# Reshaping a nanobody interface with NADH-quinone reductase subunit F

The target is Na(+)-translocating NADH-quinone reductase subunit F.

Target sequence: MEFTEEELHYMAMNFIGEELQKMGFEFLAVNSKLKKHPQFVTYKKNEKNIFVLVQASLPPDDYTRLPAIASKMVAHAREQDARVWFAGVGITHADDLSRKPVKGEAYKLLFNGFNFLS

Starting nanobody, numbered sequentially along the chain: QVQLVETGGGLVQPGGSLRLSCTASGYTSRHFVYNWVRQAPGKGLEWLSGIRGDGGETYYVDSVKGRFTISRDNAKNTLYLQMNSLQPDDTAVYFCARGFGHGTADGFSYWGQGTQVTVSS

Structure prediction before any mutation:
Amino acid sequence: MEFTEEELHYMAMNFIGEELQKMGFEFLAVNSKLKKHPQFVTYKKNEKNIFVLVQASLPPDDYTRLPAIASKMVAHAREQDARVWFAGVGITHADDLSRKPVKGEAYKLLFNGFNFLS
Amino acid sequence: QVQLVETGGGLVQPGGSLRLSCTASGYTSRHFVYNWVRQAPGKGLEWLSGIRGDGGETYYVDSVKGRFTISRDNAKNTLYLQMNSLQPDDTAVYFCARGFGHGTADGFSYWGQGTQVTVSS
């Protein structure tokens, strides 16, 4: 049984939200619905706010590839005196990174760190 | 550090009621979604219900609508699940979980230890 796009999106957001919290960020806004951007707006005292783009990807797609909206988001964030980070999350079957994940079977999240777009 | 602790499970007769509690510690945000998930004997995880951290929006799987009510006391950082009209197939370990979405039992990083609910005559 395959995961829906919404389920994959929530899985990626949960993972990235935890990473952001571990780094000491607080959340000013969270947009968890598909195609609502940015997925997070973060706050940390004495730092600019960060618009965080989160994208779940499945094999064979490159989970590190910037989303098409990246340059528009950078321009928008600049108007708000904020930075933009991208977090690409690959979601695969645990047994084979080239396989798509299957409900009820082990899966793996691939994340190569935040890409600082501004 | 974030910790979730469930209480309130137990043995109840068919048709009975129980109220589960889940107390969260650590950082809180109105943007989190707190969820109840259960696992019946020999079965996978089943998402049941979710509520936003500000208590505004609530979500339910169709099979429990009208019987279960999720709520939250923001001052106590405590999540509740009121379960009415319990039947034997509601027997499960009930977990609370925190994330940024609802409707799936997968992908949560913060889980409680679970509390057993047994419905038996």

All structures and outcomes here are computed rather than measured, and real binding may differ.

## CDR1 and the target strand

Variant S29L, written S29->L, has a far lower predicted affinity than the parent sequence, the best design so far. Serine in this CDR1 position only grazes target F27, whereas leucine packs against it. Meanwhile, binder Y27 loses its packing with target E26 and F27 and its hydrogen bond to the F27 backbone. The bulkier residue seems to displace a more useful neighbour, so serine stays.

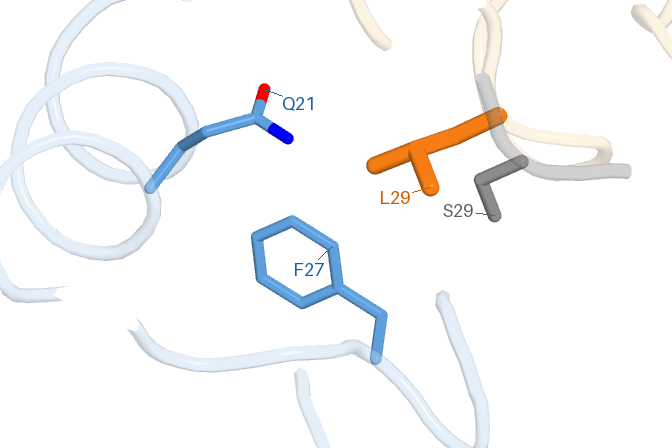
S29->L beside target Q21 and F27, with the old side chain in gray, the new one in orange and target residues in blue. These views use one predicted model apiece and draw its polar contacts as dashes; the text goes by what most predictions agree on, which may be fewer bonds.

Should S29->V + F32->L + H102->V be adopted, the target is predicted to be held far more weakly. In the parent sequence, F32 rests on target F27, while S29 and CDR3 residue H102 only brush target F27 and Y10, respectively. The variant cannot be placed reliably on the target, so contacts do not reveal which substitution is responsible. None is kept.

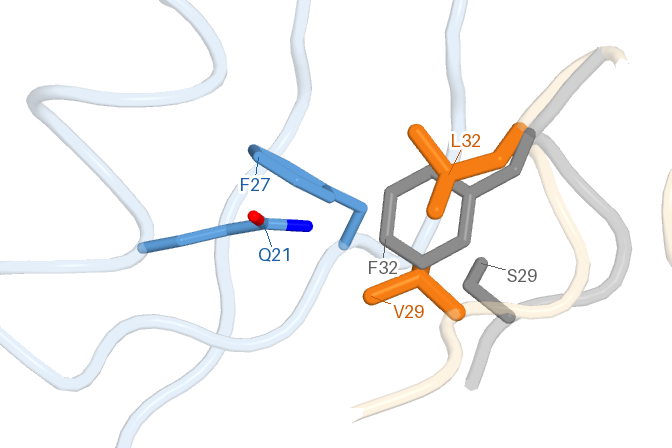
The S29->V and F32->L substitutions near target Q21 and F27.

Y27->G + G101->E is expected to weaken the complex. In CDR3, the glutamate packs against target Y10 and S32 and hydrogen bonds to S32, while its backbone bonds to target N14. Glycine at 27, however, gives up the tyrosine's hold on target Q21, E26 and F27, and binder F32 shifts from target F27 to Q21. The CDR1 losses probably outweigh the CDR3 gains, and the pair is dropped.

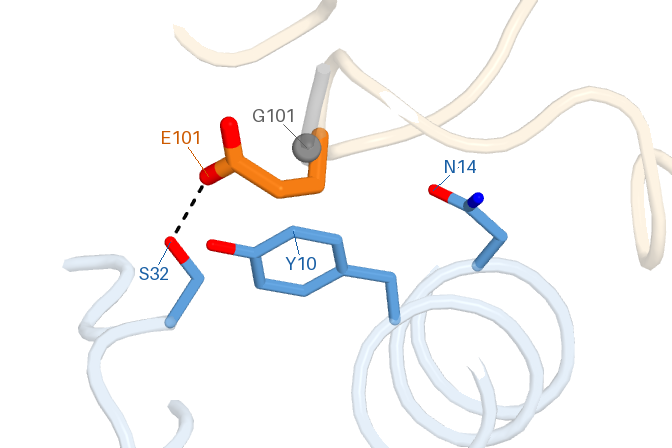
G101->E with target Y10, N14 and S32.

## CDR3 between helix and strands

F100->H is modelled as a large regression from the parent sequence. The phenylalanine lies against target G17, F27, V30 and F40, a nonpolar patch where helix meets strands, and its backbone hydrogen bonds to target N14 and S32. With histidine, no dependable binding arrangement emerges. A smaller, more polar ring plausibly suits this greasy site poorly, and it is not retained.

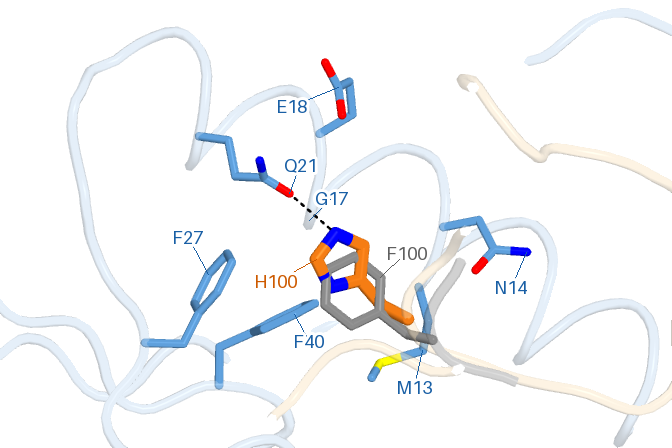
F100->H among target residues including N14, G17, F27 and F40.

For variant F100->M, computed affinity is far lower than for the parent sequence. Methionine preserves the backbone hydrogen bonds and reaches target M13, but it loses target V30, and binder Y27 comes away from target F27. Hydrophobicity alone therefore seems insufficient: the site may need the flat, rigid shape of phenylalanine, which stays.

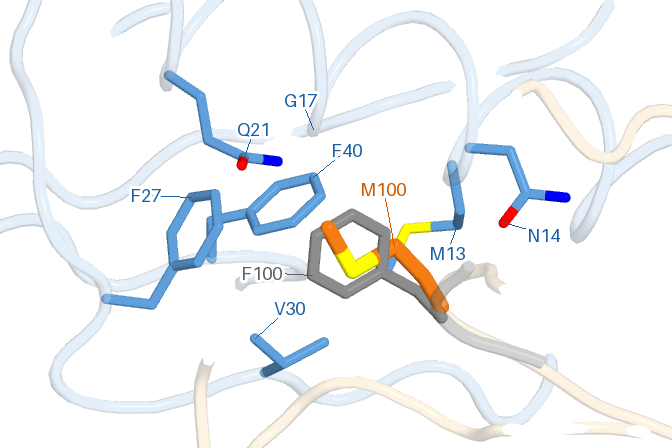
F100->M with target M13, G17, F27, V30 and F40 among the surrounding residues.

If F32->I + R98->K is adopted, the nanobody is expected to hold the target more weakly. Isoleucine does not reproduce the CDR1 ring's contact with target F27. Lysine only skims target E18 and Q21, whereas arginine hydrogen bonds to Q21. Binder Y27 also lets go of target E26 and F27, and new CDR3 contacts with target N14 apparently fail to compensate. Either substitution could be the cause, and both are discarded.

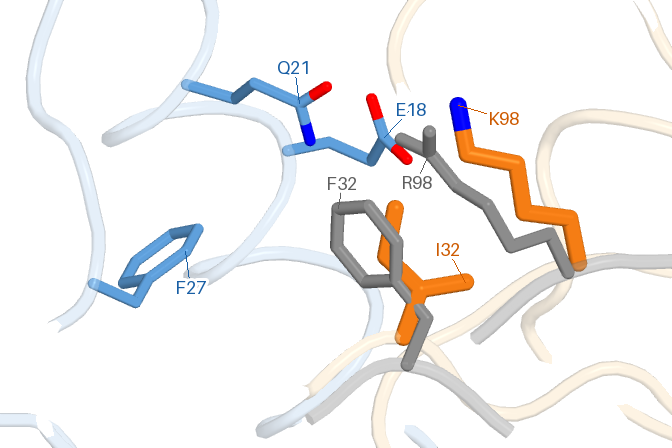
F32->I + R98->K near target E18, Q21 and F27.

## CDR3 along the target helix

G103->Y is expected to weaken the complex greatly. Glycine hardly meets target E7, while tyrosine lies against target E6 and Y10. Across the interface, though, binder Y27 loses both its packing and its hydrogen bond with target F27. One reading is that the large ring shifts the whole nanobody, buying local contact at the expense of CDR1. Glycine remains.

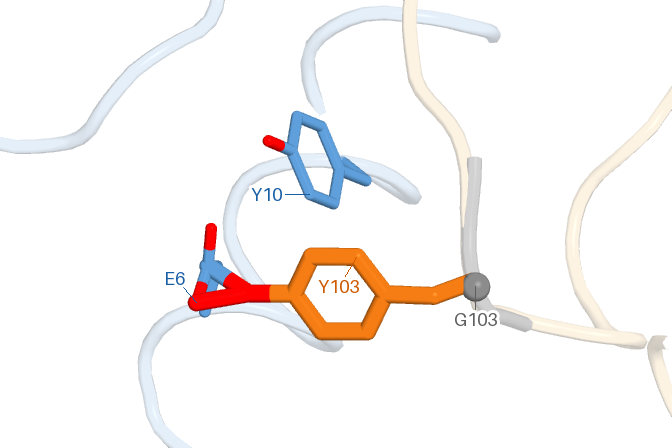
G103->Y next to target E6 and Y10.

T104->L is a predicted improvement on the parent sequence. Threonine packs only against target E7, but leucine spans E7, Y10 and M11 on neighbouring turns of the helix. Binder F100 also gains contact with target N14, while binder D106 leaves target F3. A longer, nonpolar side chain likely suits the surface formed by the target's tyrosine and methionine. This design becomes the parent sequence.

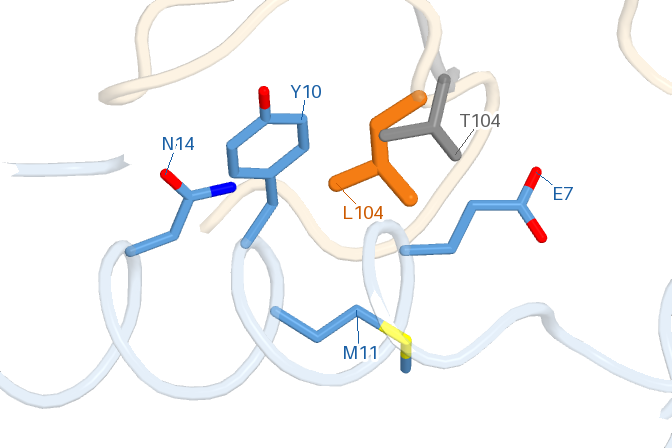
T104->L with target E7, Y10, M11 and N14.

Variant G107->V has a lower modelled affinity than the new parent sequence. The glycine backbone hydrogen bonds to target N14, and valine replaces that bond with simple packing. Target Y10 also changes partners, from binder L104 to H102. Glycine may allow a close approach or a loop shape that a branched residue cannot, and it is retained.

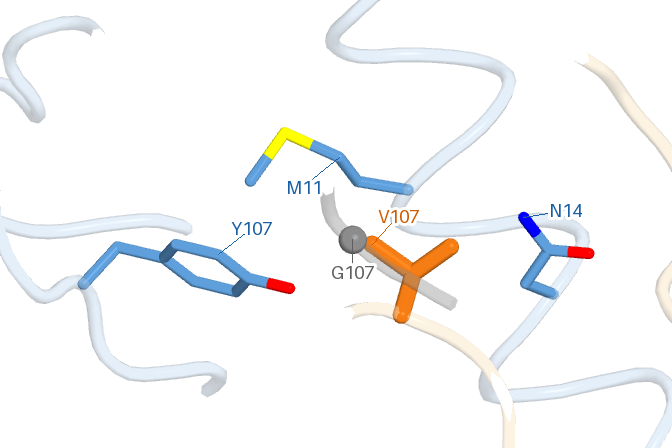
G107->V beside target M11, N14 and Y107.

## Aromatic positions in CDR1 and CDR3

Should H31->Y be adopted, the target is predicted to be held about as tightly as before. Both CDR1 rings hydrogen bond to the backbone of target L28 and cover target A29 and V30, with tyrosine trading packing on target F27 for L28. Target E18 gains a hydrogen bond from binder S109 but loses the salt bridge it has with R98 in the parent sequence. These exchanges appear to balance, and the substitution is not carried into the next design.

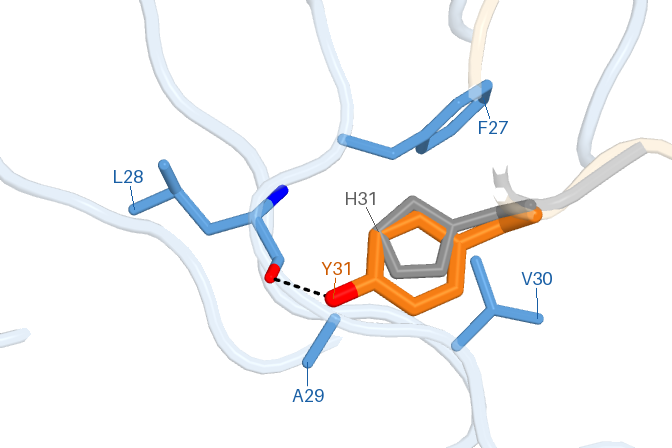
H31->Y along target F27, L28, A29 and V30.

Y27->F + D106->G + G107->S is expected to weaken the complex substantially. Phenylalanine at binder position 27, lacking the hydroxyl, makes no hydrogen bond to the target F27 backbone and keeps only a glancing contact with target Q21. Position 106 has little contact either way, and serine at 107 still bonds to target N14. Binder R98 loses its links to target E18 and Q21, although new polar contacts form with target K33 and Y10. The lost tyrosine is a plausible cause, but it is not tested alone. All three are rejected.

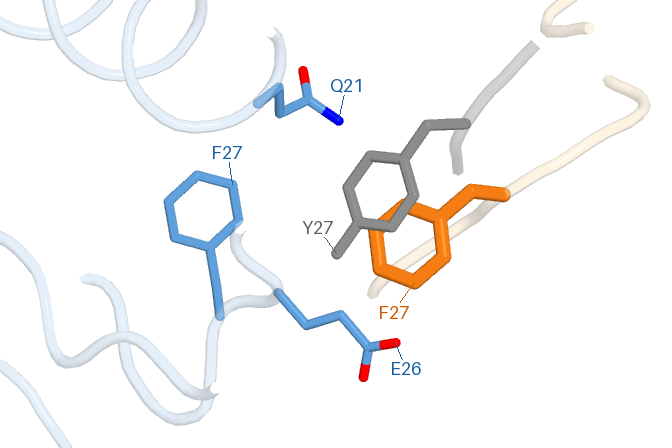
Binder substitution Y27->F facing target Q21, E26 and F27.

F32->Y + G101->Y is computed to improve on the parent sequence. Tyrosine at 32 preserves the ring contact with target F27. At 101, where glycine scarcely reaches target Y10, the new ring packs against target Y10 and S32. Binder R98 gives up its hydrogen bond to target Q21, and F100 its contact with target M13. Filling the space at 101 is the likelier source of the gain, though the substitutions are not separated. Both enter the parent sequence.

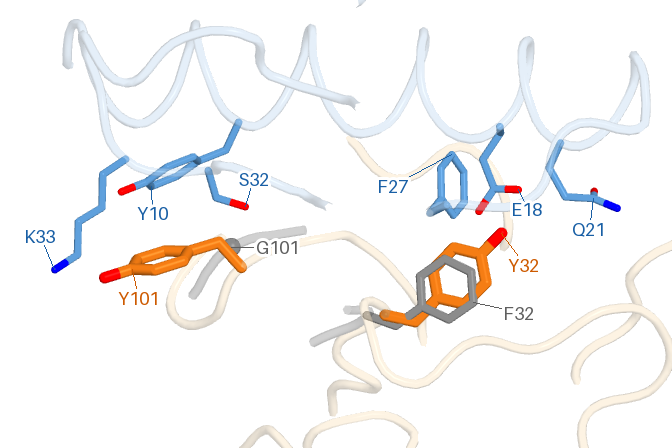
F32->Y + G101->Y amid target residues including Y10, Q21, F27 and S32.

The predicted affinity of variant Y32->H + Y101->P is far below that of the parent sequence. Histidine leaves target F27 to hydrogen bond with target Q21, and proline contacts target Y10 and N14 but no longer S32. Binder Y27 also loses its packing with target E26 and F27. Losing the large rings may loosen both loops, and proline may further constrain the CDR3 backbone. Both tyrosines stay.

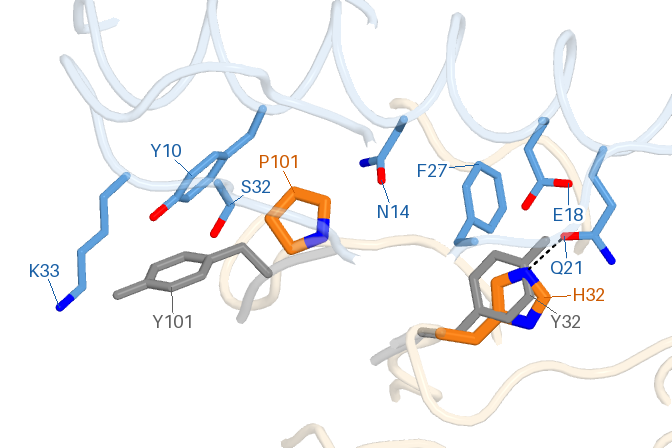
Y32->H + Y101->P with nearby target residues including Y10, N14, Q21, F27 and S32.

With Y27->F + F100->M + Y101->F in place, the target is expected to be held far more weakly. Binder position 27 keeps target Q21 but loses E26 and F27. Methionine at 100 loses packing with target N14, G17 and F40, along with the backbone bond to target S32, and binder H31 moves its hydrogen bond from target L28 to F27. Phenylalanine at 101 actually broadens its contacts, adding target M13 and N14. The earlier result for F100->M alone makes it a suspect, without clearing the others. The parent sequence stands.

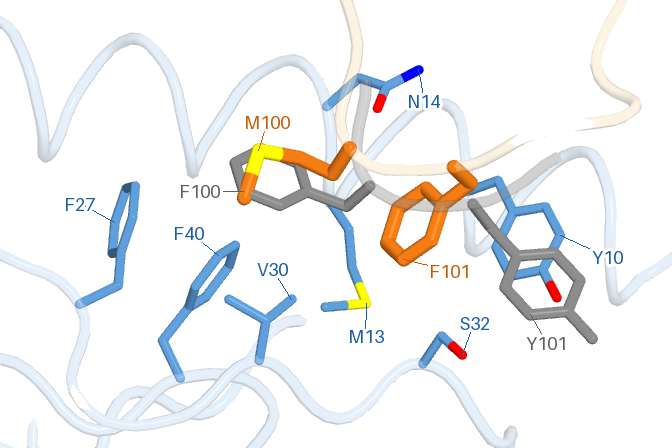
F100->M and Y101->F among target residues including Y10, N14, F27, S32 and F40.

## The flanks of the interface

H31->Y + R52->S + S109->Q is expected to strengthen the complex. Tyrosine at 31 covers target F27 through V30 and keeps the bond to the L28 backbone. Position 52, in CDR2, makes no lasting contact before or after, so contacts cannot explain any effect it has. In CDR3, the longer glutamine adds target F15 to the existing contact with E18. Binder Y27 recovers its bond to the target F27 backbone, absent in the parent sequence, while binder G107 loses a backbone bond to target Y107. Since H31->Y alone is about neutral in an earlier background, the gain may come from the other substitutions or from the combination. All three are carried forward.

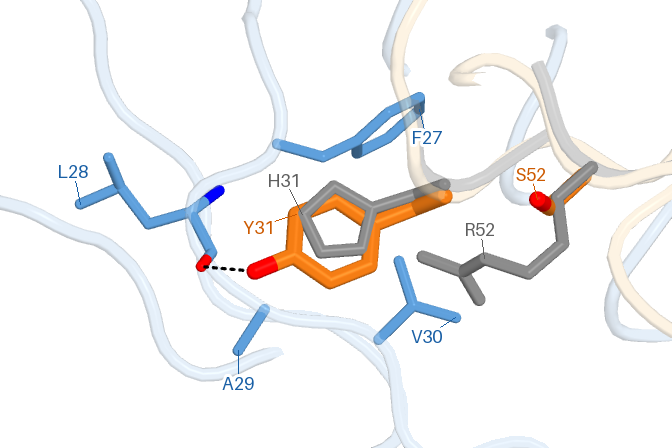
H31->Y and R52->S, shown with target F27, L28, A29 and V30.

Y31->F is modelled as essentially no change from the parent sequence. Phenylalanine covers the same stretch, target F27 through V30, without the hydrogen bond to the L28 backbone. Together with the similar behaviour of histidine and tyrosine, this suggests that ring packing matters more here than the bond. Tyrosine is kept.

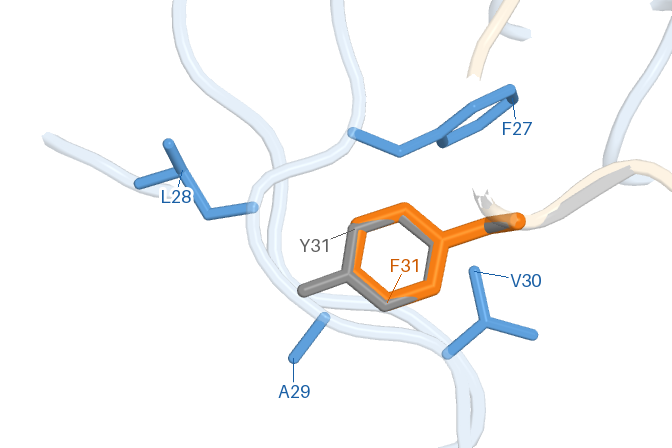
Y31->F along target F27, L28, A29 and V30.

## The interface as a whole

The best design carries H31->Y + F32->Y + R52->S + G101->Y + T104->L + S109->Q. It is predicted to bind far better than the starting nanobody, and its interface is modelled with confidence.

Final sequence: QVQLVETGGGLVQPGGSLRLSCTASGYTSRYYVYNWVRQAPGKGLEWLSGISGDGGETYYVDSVKGRFTISRDNAKNTLYLQMNSLQPDDTAVYFCARGFYHGLADGFQYWGQGTQVTVSS

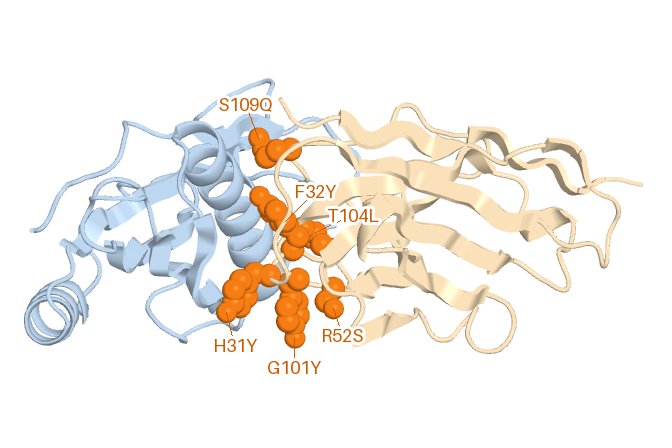
The whole final complex, with the target in pale blue, the binder in pale orange and side chains that differ from the start as orange spheres.

The predictions favor a binder that engages the target's strand and helix together. Along the strand, they favor CDR1 aromatics: tyrosine at 27 against target Q21, E26 and F27, phenylalanine or tyrosine at 32, and a ring at 31, where histidine, tyrosine and phenylalanine all serve.

In CDR3, they favor phenylalanine at 100 in the nonpolar patch, leucine at 104 against target E7, Y10 and M11, and glycine at 107, with its backbone bonded to target N14. Tyrosine at 101 and glutamine at 109 extend the contact along the helix, although their support comes only from combined substitutions. Binder R98 forms a salt bridge with target E18, which binder Y110 also contacts.

The predictions argue against leucine at 29, histidine or methionine at 100, tyrosine at 103 and valine at 107, and every design that replaces Y27 fares worse. Above all, they discourage gaining a local contact at the cost of pulling binder Y27 off the target strand.